Recognition of a methyltransferase DNA-binding domain by a minibinder

A site made of an exposed strand, a helix and the loops around them poses several chemical problems at once. The strand offers backbone groups that pair only in the proper register, the nonpolar side chains need cover from water, and the charged and polar groups beside them need partners if they lose their solvent. Here the site belongs to a methylated-DNA-[protein]-cysteine S-methyltransferase DNA binding domain-containing protein, and the binder has 78 residues, with a short strand and two helices. All structures and effects come from a model that predicts the complex and scores its interface, and none is confirmed by experiment.

The target sequence is: MAGYLISFPIPYFSNILKFVVYHESYIGEPTLTAPFTPSEIWYLLSRIPEGSVVTYGQLANMAGAPGYARVVGNILKQLPAGTDLPWHRVINGKGQISFPEGSSRYHLQILRLEQEGVVISSGKINLKNHQWHGE

The starting binder sequence is: ELFVRLSRDPKARARQVRRLVERFIEEGLRKLDFMERQLRKGTGLYTAEDIRRARREHDEQVRRLMRILRELEREARQ

The predicted pose of the binder on its target:
Amino acid sequence: MAGYLISFPIPYFSNILKFVVYHESYIGEPTLTAPFTPSEIWYLLSRIPEGSVVTYGQLANMAGAPGYARVVGNILKQLPAGTDLPWHRVINGKGQISFPEGSSRYHLQILRLEQEGVVISSGKINLKNHQWHGE
Amino acid sequence: ELFVRLSRDPKARARQVRRLVERFIEEGLRKLDFMERQLRKGTGLYTAEDIRRARREHDEQVRRLMRILRELEREARQ
């Protein structure tokens, strides 16, 4: 029985070695003025349950540094593309995905959140229904 | 291009394509990260224009694949 066929594009430079081996210069060290390390954010990130979301500001609060949401955002942007850390569970304070609409990261975040049962409408998530409050 | 045989079952077909779209996005982002690293290191392999063009093309293909996926998901709900 024949199935359906679909043509899938192959990403440019599919012959490149797995990018995982070239991590060494992605993570900036925090300065003496930073109230937390990137690894503290990575730990908190890893604790967010499947199907829940938090805001950038909430992560900063959980790290003991209210008002540092922008620094949290920068740390998350520096994560390697192949990371297992659940960066997709972090959204802005308006309940919105902060990547530009139509970008690859925007769509990837949507697909991953949907797989976890998070309801998304026009890039927006109802925080009342999905926000994790930590423990 | 890669040709993929899809299931005749609408729900399985939608799940199959969803996994493929996620992999396509992940692979493309990894390659863009590699290109950016090479530019920063000054190896001369890519220009900033090369990276901008590759990102535009990837984003365009992701949008097309997302439209296909959403159509398959609609069909699976019927």

On the binder's strand, L2, V4 and L6 pair backbone to backbone with target F8, I6 and Y4. Both binder helices touch target F8 and P9 as well as the target helix that runs from S104 to Q115. Each mutant is compared with the parent sequence, meaning the best design so far. Residues belong to the binder unless marked as the target's.

The mutant carrying R18N and D33L, both in the first helix, is predicted to be damaging. In the parent sequence, R18 forms a salt bridge with target E114 and a hydrogen bond to the backbone of target L111, while D33 bonds to the backbone of target A81. Asparagine lacks arginine's reach and charge, and a leucine side chain cannot form hydrogen bonds. The mutant cannot be placed reliably, and either edit could be responsible.

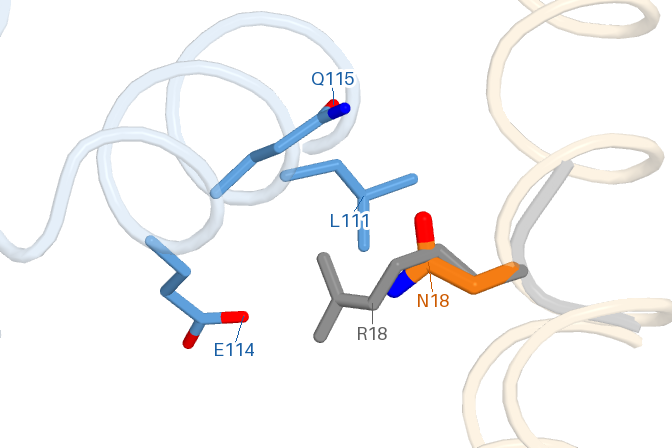
R18N overlaid on the parent pose near target L111, E114 and Q115, with the old side chain gray, the new one orange and target residues blue. These views use one predicted model apiece and draw its polar contacts as dashes; the text follows the consensus of the predictions, so the two can differ.

The strand edit V4I is predicted to be tolerated. Isoleucine keeps the backbone pairing with target I6 and also reaches target F8. Both side chains are β-branched and suit a strand, but the added contact brings no clear gain, so valine stays.

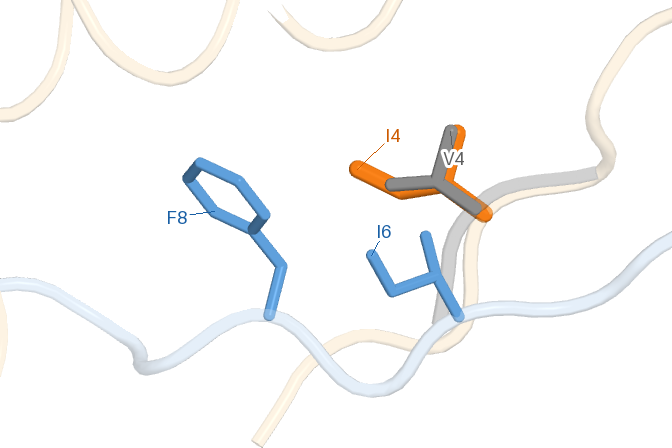
V4I beside target I6 and F8.

F34M, in the first helix, scores level with the parent sequence and is not adopted. The phenylalanine rests against target I16. Methionine might supply similar nonpolar surface, although the mutant's placement is too uncertain to show this.

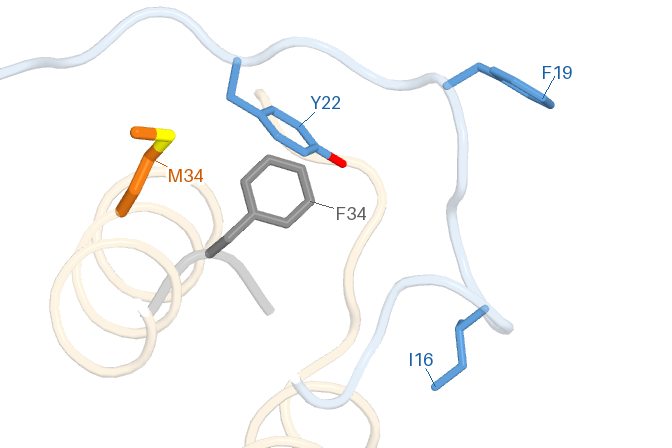
F34M with target I16, F19 and Y22.

Combining L6Y in the strand with K31V in the first helix gives a mutant that scores below the parent sequence. L6 lies against target Y4 and I6, while K31 contacts target Y12 and F13 and bonds to the backbone of target P11 and Y12. Valine cannot supply those bonds, and tyrosine adds bulk and a hydroxyl. With no dependable structure, the cause remains open.

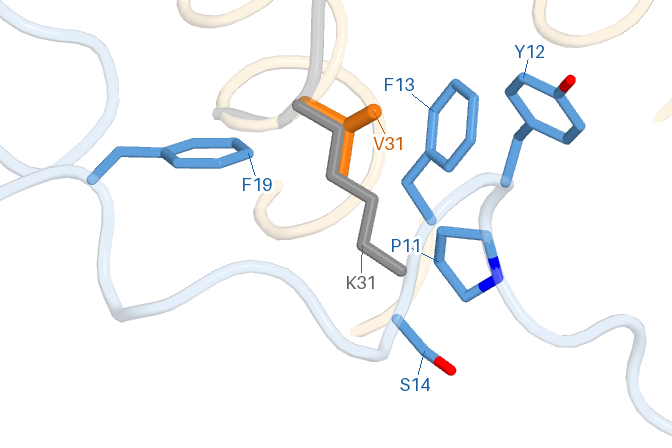
K31V superimposed on the parent pose, with target P11, Y12 and F13.

In the second helix, V62Y is predicted to be damaging. Valine fits against target S104 and H107, whereas the mutant has no well-defined placement. A plausible reading is that the helices approach too closely here to admit a phenol ring.

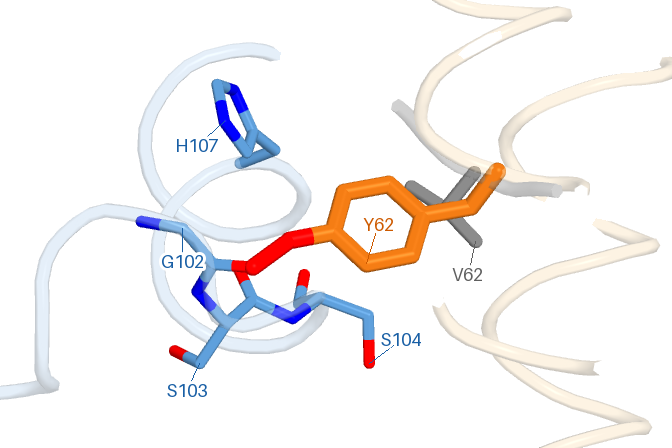
V62Y near target G102, S103, S104 and H107.

At the amino terminus, E1T scores about the same as the parent sequence. A hydrogen bond to target S7 gives way to simple contact, and Q61 no longer meets target P9. Neither interaction seems decisive, and glutamate is retained.

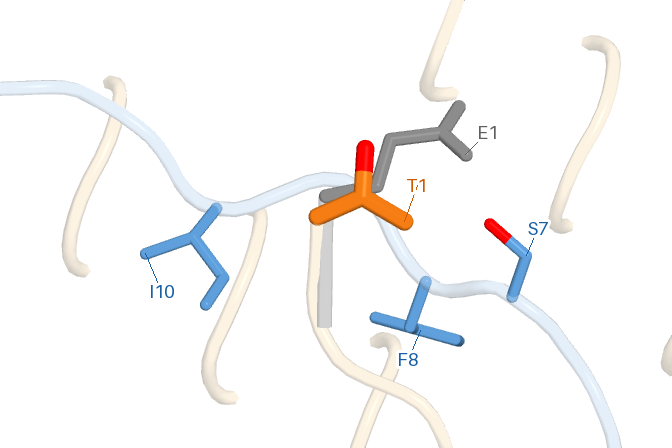
E1T alongside target S7, F8 and I10.

H58Q, in the second helix, is predicted to be strongly advantageous. Histidine forms a hydrogen bond to target S104, yet glutamine only grazes that serine, so the contacts do not explain the gain. Perhaps a flexible amide is easier to accommodate than a rigid ring. This mutant becomes the parent sequence.

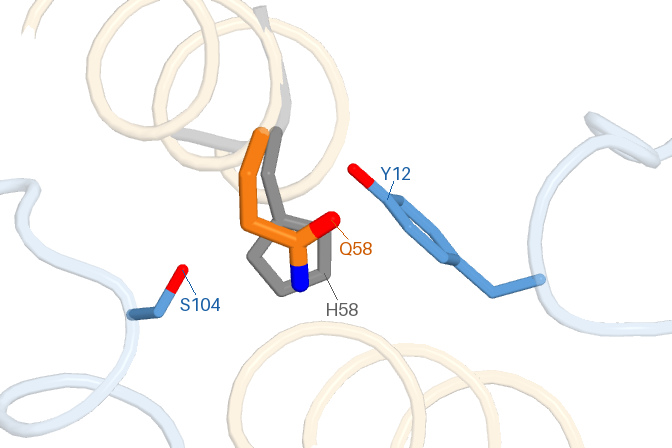
H58Q with target Y12 and S104.

The mutant with F3L and K31R scores above the parent sequence, and both edits are carried forward. On the strand, leucine touches target S7 as phenylalanine does. In the current parent K31 only lies against target Y12, whereas arginine also bonds to that residue's backbone and reaches target F13. A flat guanidinium group suits aromatic rings and backbone carbonyls, which makes K31R a plausible contributor, but its effect is not separated from that of F3L.

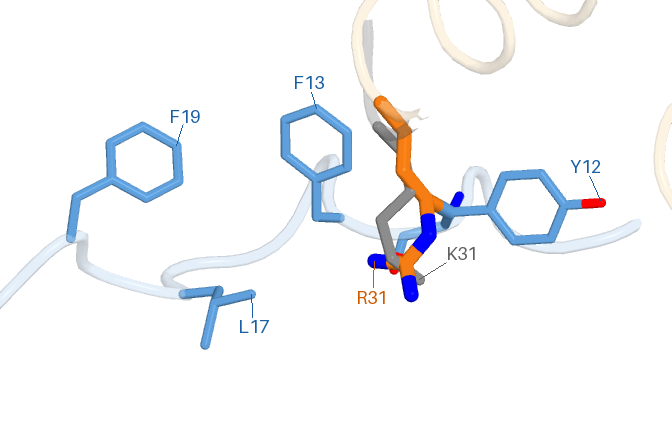
K31R among target Y12, F13, L17 and F19.

L6F is predicted to be tolerated. Phenylalanine preserves the strand pairing and the contacts with target Y4 and I6, and adds target F8. Elsewhere R5, R64 and L72 gain contacts, while R31 loses target F13. There appears to be room for a ring but no net reward, and leucine remains.

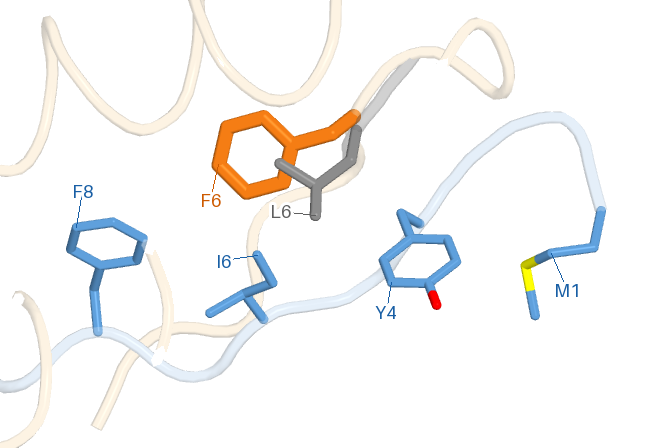
L6F with target M1, Y4, I6 and F8.

Q58F scores far below the parent sequence. Glutamine makes only glancing contact with target S104, and the phenylalanine mutant yields no trustworthy arrangement. Since histidine also fares much worse than glutamine, this position seems to disfavor rings.

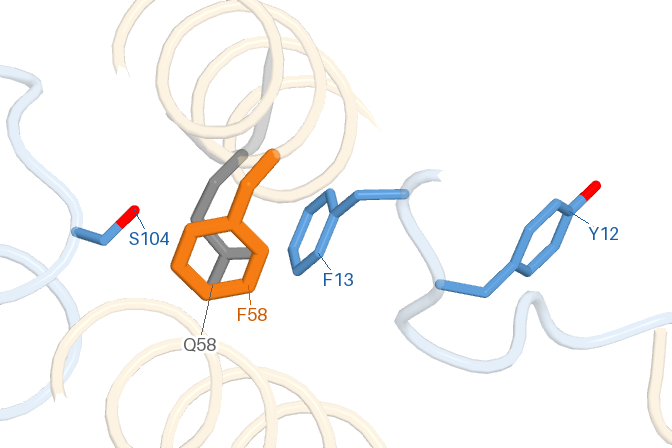
Q58F near target Y12, F13 and S104.

Together, the second-helix edits R64M and M66Q are predicted to be severely damaging. R64 scarcely reaches target S7, but M66 covers target H107 and L111. A polar amide on that patch could be costly, as could the loss of arginine's charge. The mutant's position is unresolved, and the two effects cannot be told apart.

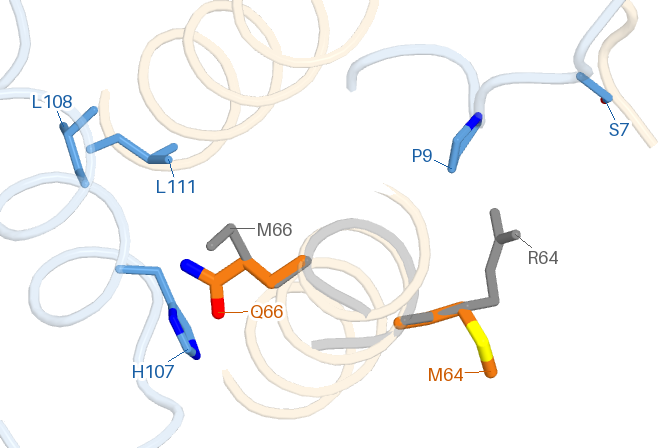
R64M and M66Q overlaid on the parent pose, with target S7, P9, H107, L108 and L111.

E22Q, in the first helix, is predicted to be advantageous and enters the parent sequence. The side chain's contact moves from target L111 to target L108, and a neutral amide is probably cheaper than a carboxylate to shield from water beside these leucines. The gain comes even though D33 loses its hold on target A81.

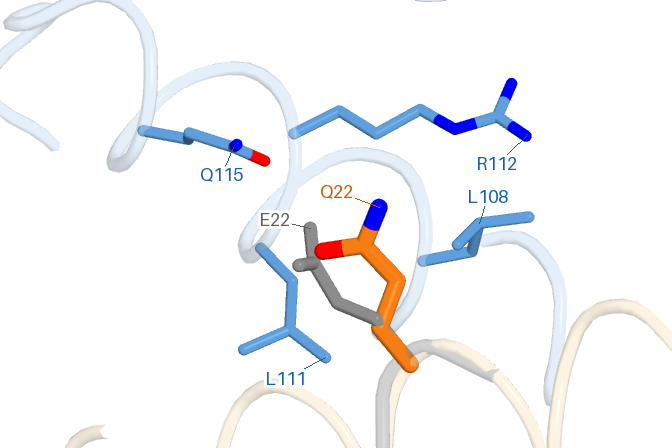
E22Q beside target L108, L111, R112 and Q115.

One helical turn along, E26D scores far below the parent sequence. Aspartate retains both the contact with target L108 and the salt bridge to target R112, so its own partners do not explain the drop. However, Q22 moves from target L108 to target L111 and Q115, and F24 leaves target F8. The shorter acid may preserve its salt bridge at the expense of the surrounding fit.

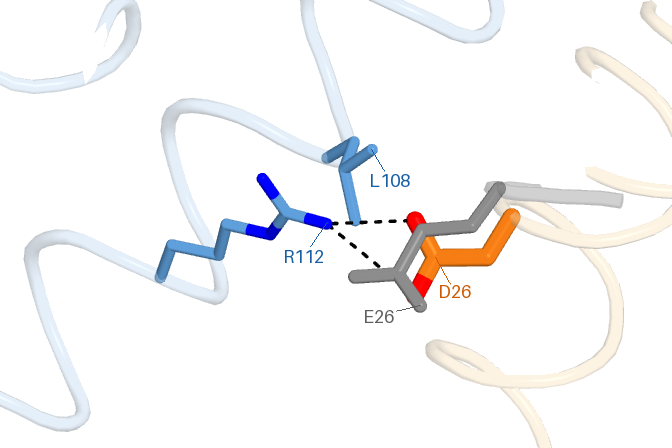
E26D with target L108 and R112.

Pairing L2F with Q58F is predicted to be highly damaging. F2 keeps leucine's backbone pairing and contact with target I10 while also leaning on target F8, and F58 presses against target F13 and S104. Meanwhile Q22, L29 and D59 lose packing against target L108, S104 and S103, respectively. Q58F alone is enough for a large drop, and these losses suggest that its ring displaces neighbors from the target helix.

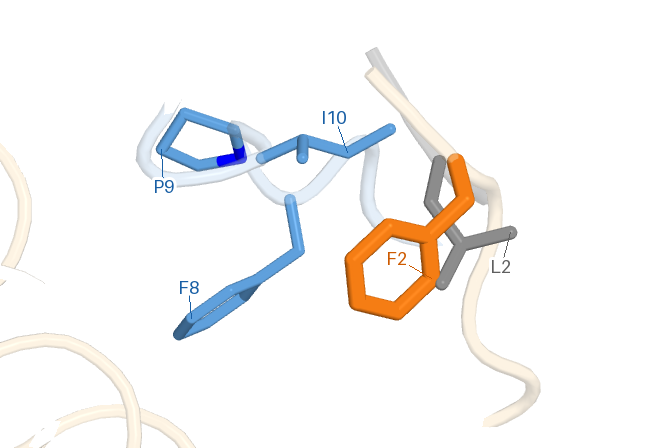
L2F next to target F8, P9 and I10.

The first-helix mutant with L29E and R37V scores below the parent sequence. Leucine lies against target S104 and R105; glutamate gains a salt bridge to the arginine but leaves the serine. Position 37 trades faint contact with target Y22 and Y26 for faint contact with target E24. In addition, R55 comes near the like charge of target R105, and Q22 loses target L108. The new ion pair may not repay these changes, though neither edit is tested alone.

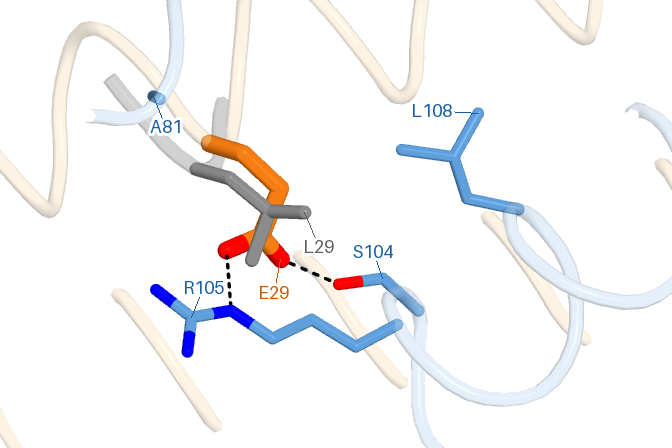
L29E with target A81, S104, R105 and L108.

L20K with R37D, also in the first helix, is predicted to be advantageous, and both edits join the parent sequence. Lysine keeps leucine's contact with target F8, presumably through its methylene groups, and aspartate just brushes target H23. V4 gains contact with target F8 as F24 loses it, and D33 regains its bond to the backbone of target A81. The benefit may lie in this small rearrangement or in the redistributed charge, and cannot be assigned to either edit.

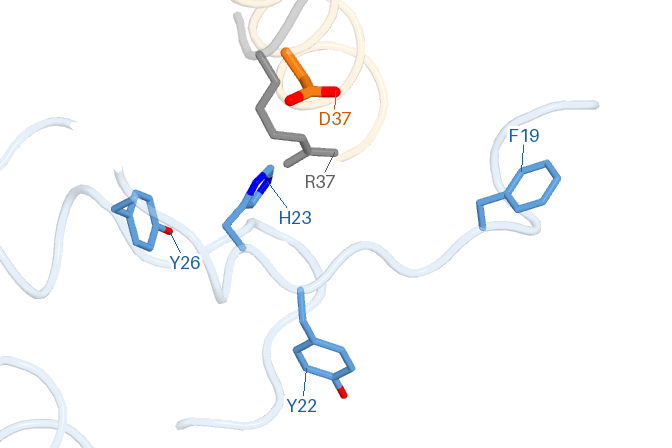
R37D near target F19, Y22, H23 and Y26.

The mutant bearing V4L and R63K scores on a par with the parent sequence and is set aside. Unlike valine, which pairs with target I6 and touches target F8, leucine has no consistent partner. In the second helix, lysine stays against target G102 but lacks arginine's bond to its backbone. I25 and F34 also lose contacts, and it is unclear why these losses cost so little.

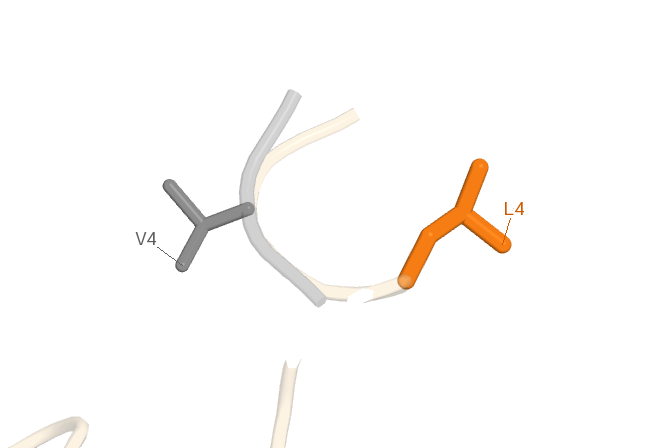
V4L, with the parent binder superimposed on the new pose and no target residue near enough to draw.

E1S is predicted to be tolerated, leaving the parent sequence unchanged. Serine keeps a hydrogen bond to target S7 with less packing, and F34 loses target I16. As with threonine, the result suggests that this terminal position does not need an acid.

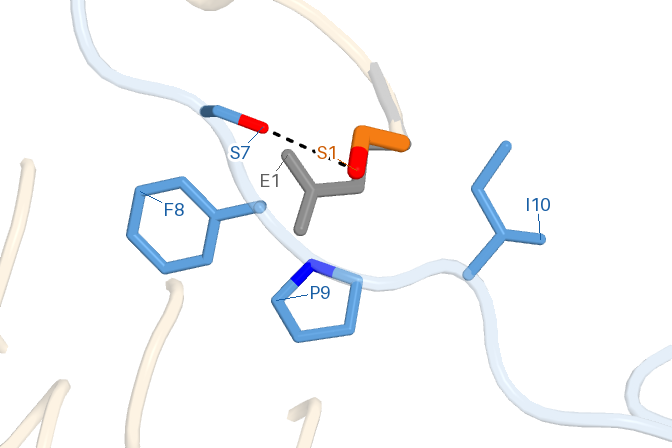
E1S with target S7, F8, P9 and I10.

R13M and R30H, both in the first helix, together score about even with the parent sequence and are not kept. Methionine gives up arginine's contact with target Y4, while histidine stays on target A81 and G82 and adds a bond to the latter's backbone. The binder also shifts, separating E1 from target S7 and breaking the pairing of L2 with target F8. A similar score can thus conceal a different geometry.

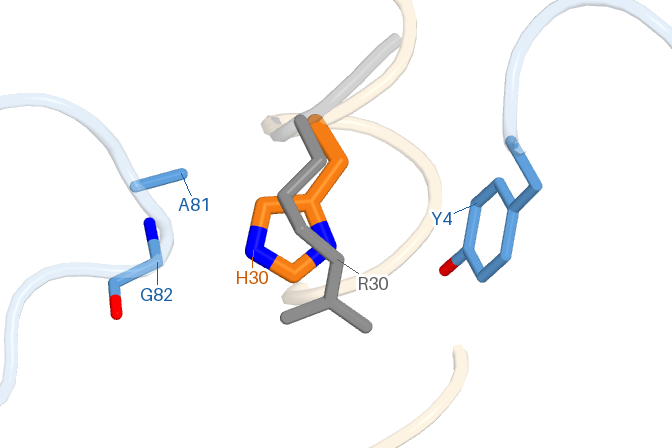
R30H with target Y4, A81 and G82, the parent binder overlaid on the new pose.

The best design carries F3L, L20K, E22Q, K31R, R37D and H58Q. It scores far above the starting binder, and its interface is predicted with confidence. Its sequence is: ELLVRLSRDPKARARQVRRKVQRFIEEGLRRLDFMEDQLRKGTGLYTAEDIRRARREQDEQVRRLMRILRELEREARQ

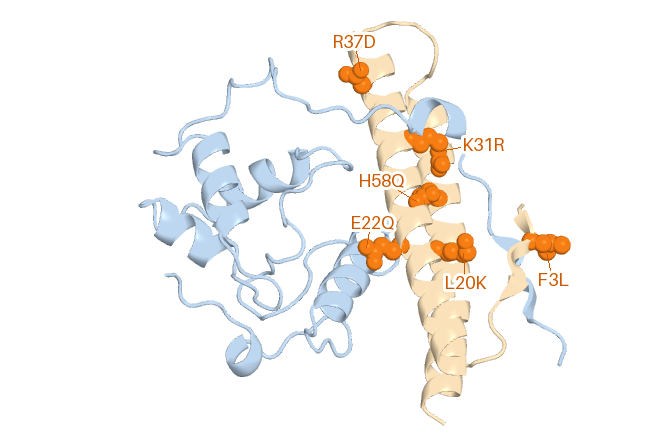
The final complex, with the target pale blue, the binder pale orange and side chains that differ from the start as orange spheres.

The predictions favor a binder that pairs positions 2, 4 and 6 with the target strand and surrounds target F8 and P9 with nonpolar surface from V21, F24 and L65. Larger side chains at 4 and 6 bring no advantage, and position 1 accepts small polar residues. Against the target helix, the modelled interface rests on hydrophobic I25, L29, V62 and M66, bordered by hydrogen bonds from D59 to target S104 and salt bridges from E26 to target R112 and from R18 and R70 to target E114.

The clearest predicted preferences are glutamine at 58, a neutral amide at 22 and the full length of glutamate at 26, with rings at 58 and tyrosine at 62 to be avoided. Paired edits suggest, less firmly, keeping a long cation at 31 beside target Y12 and F13, arginine at 18, and nonpolar side chains at 29 and 66. At this site, the predictions appear to reward an uncrowded fit near target S104 and L108 more than added contacts.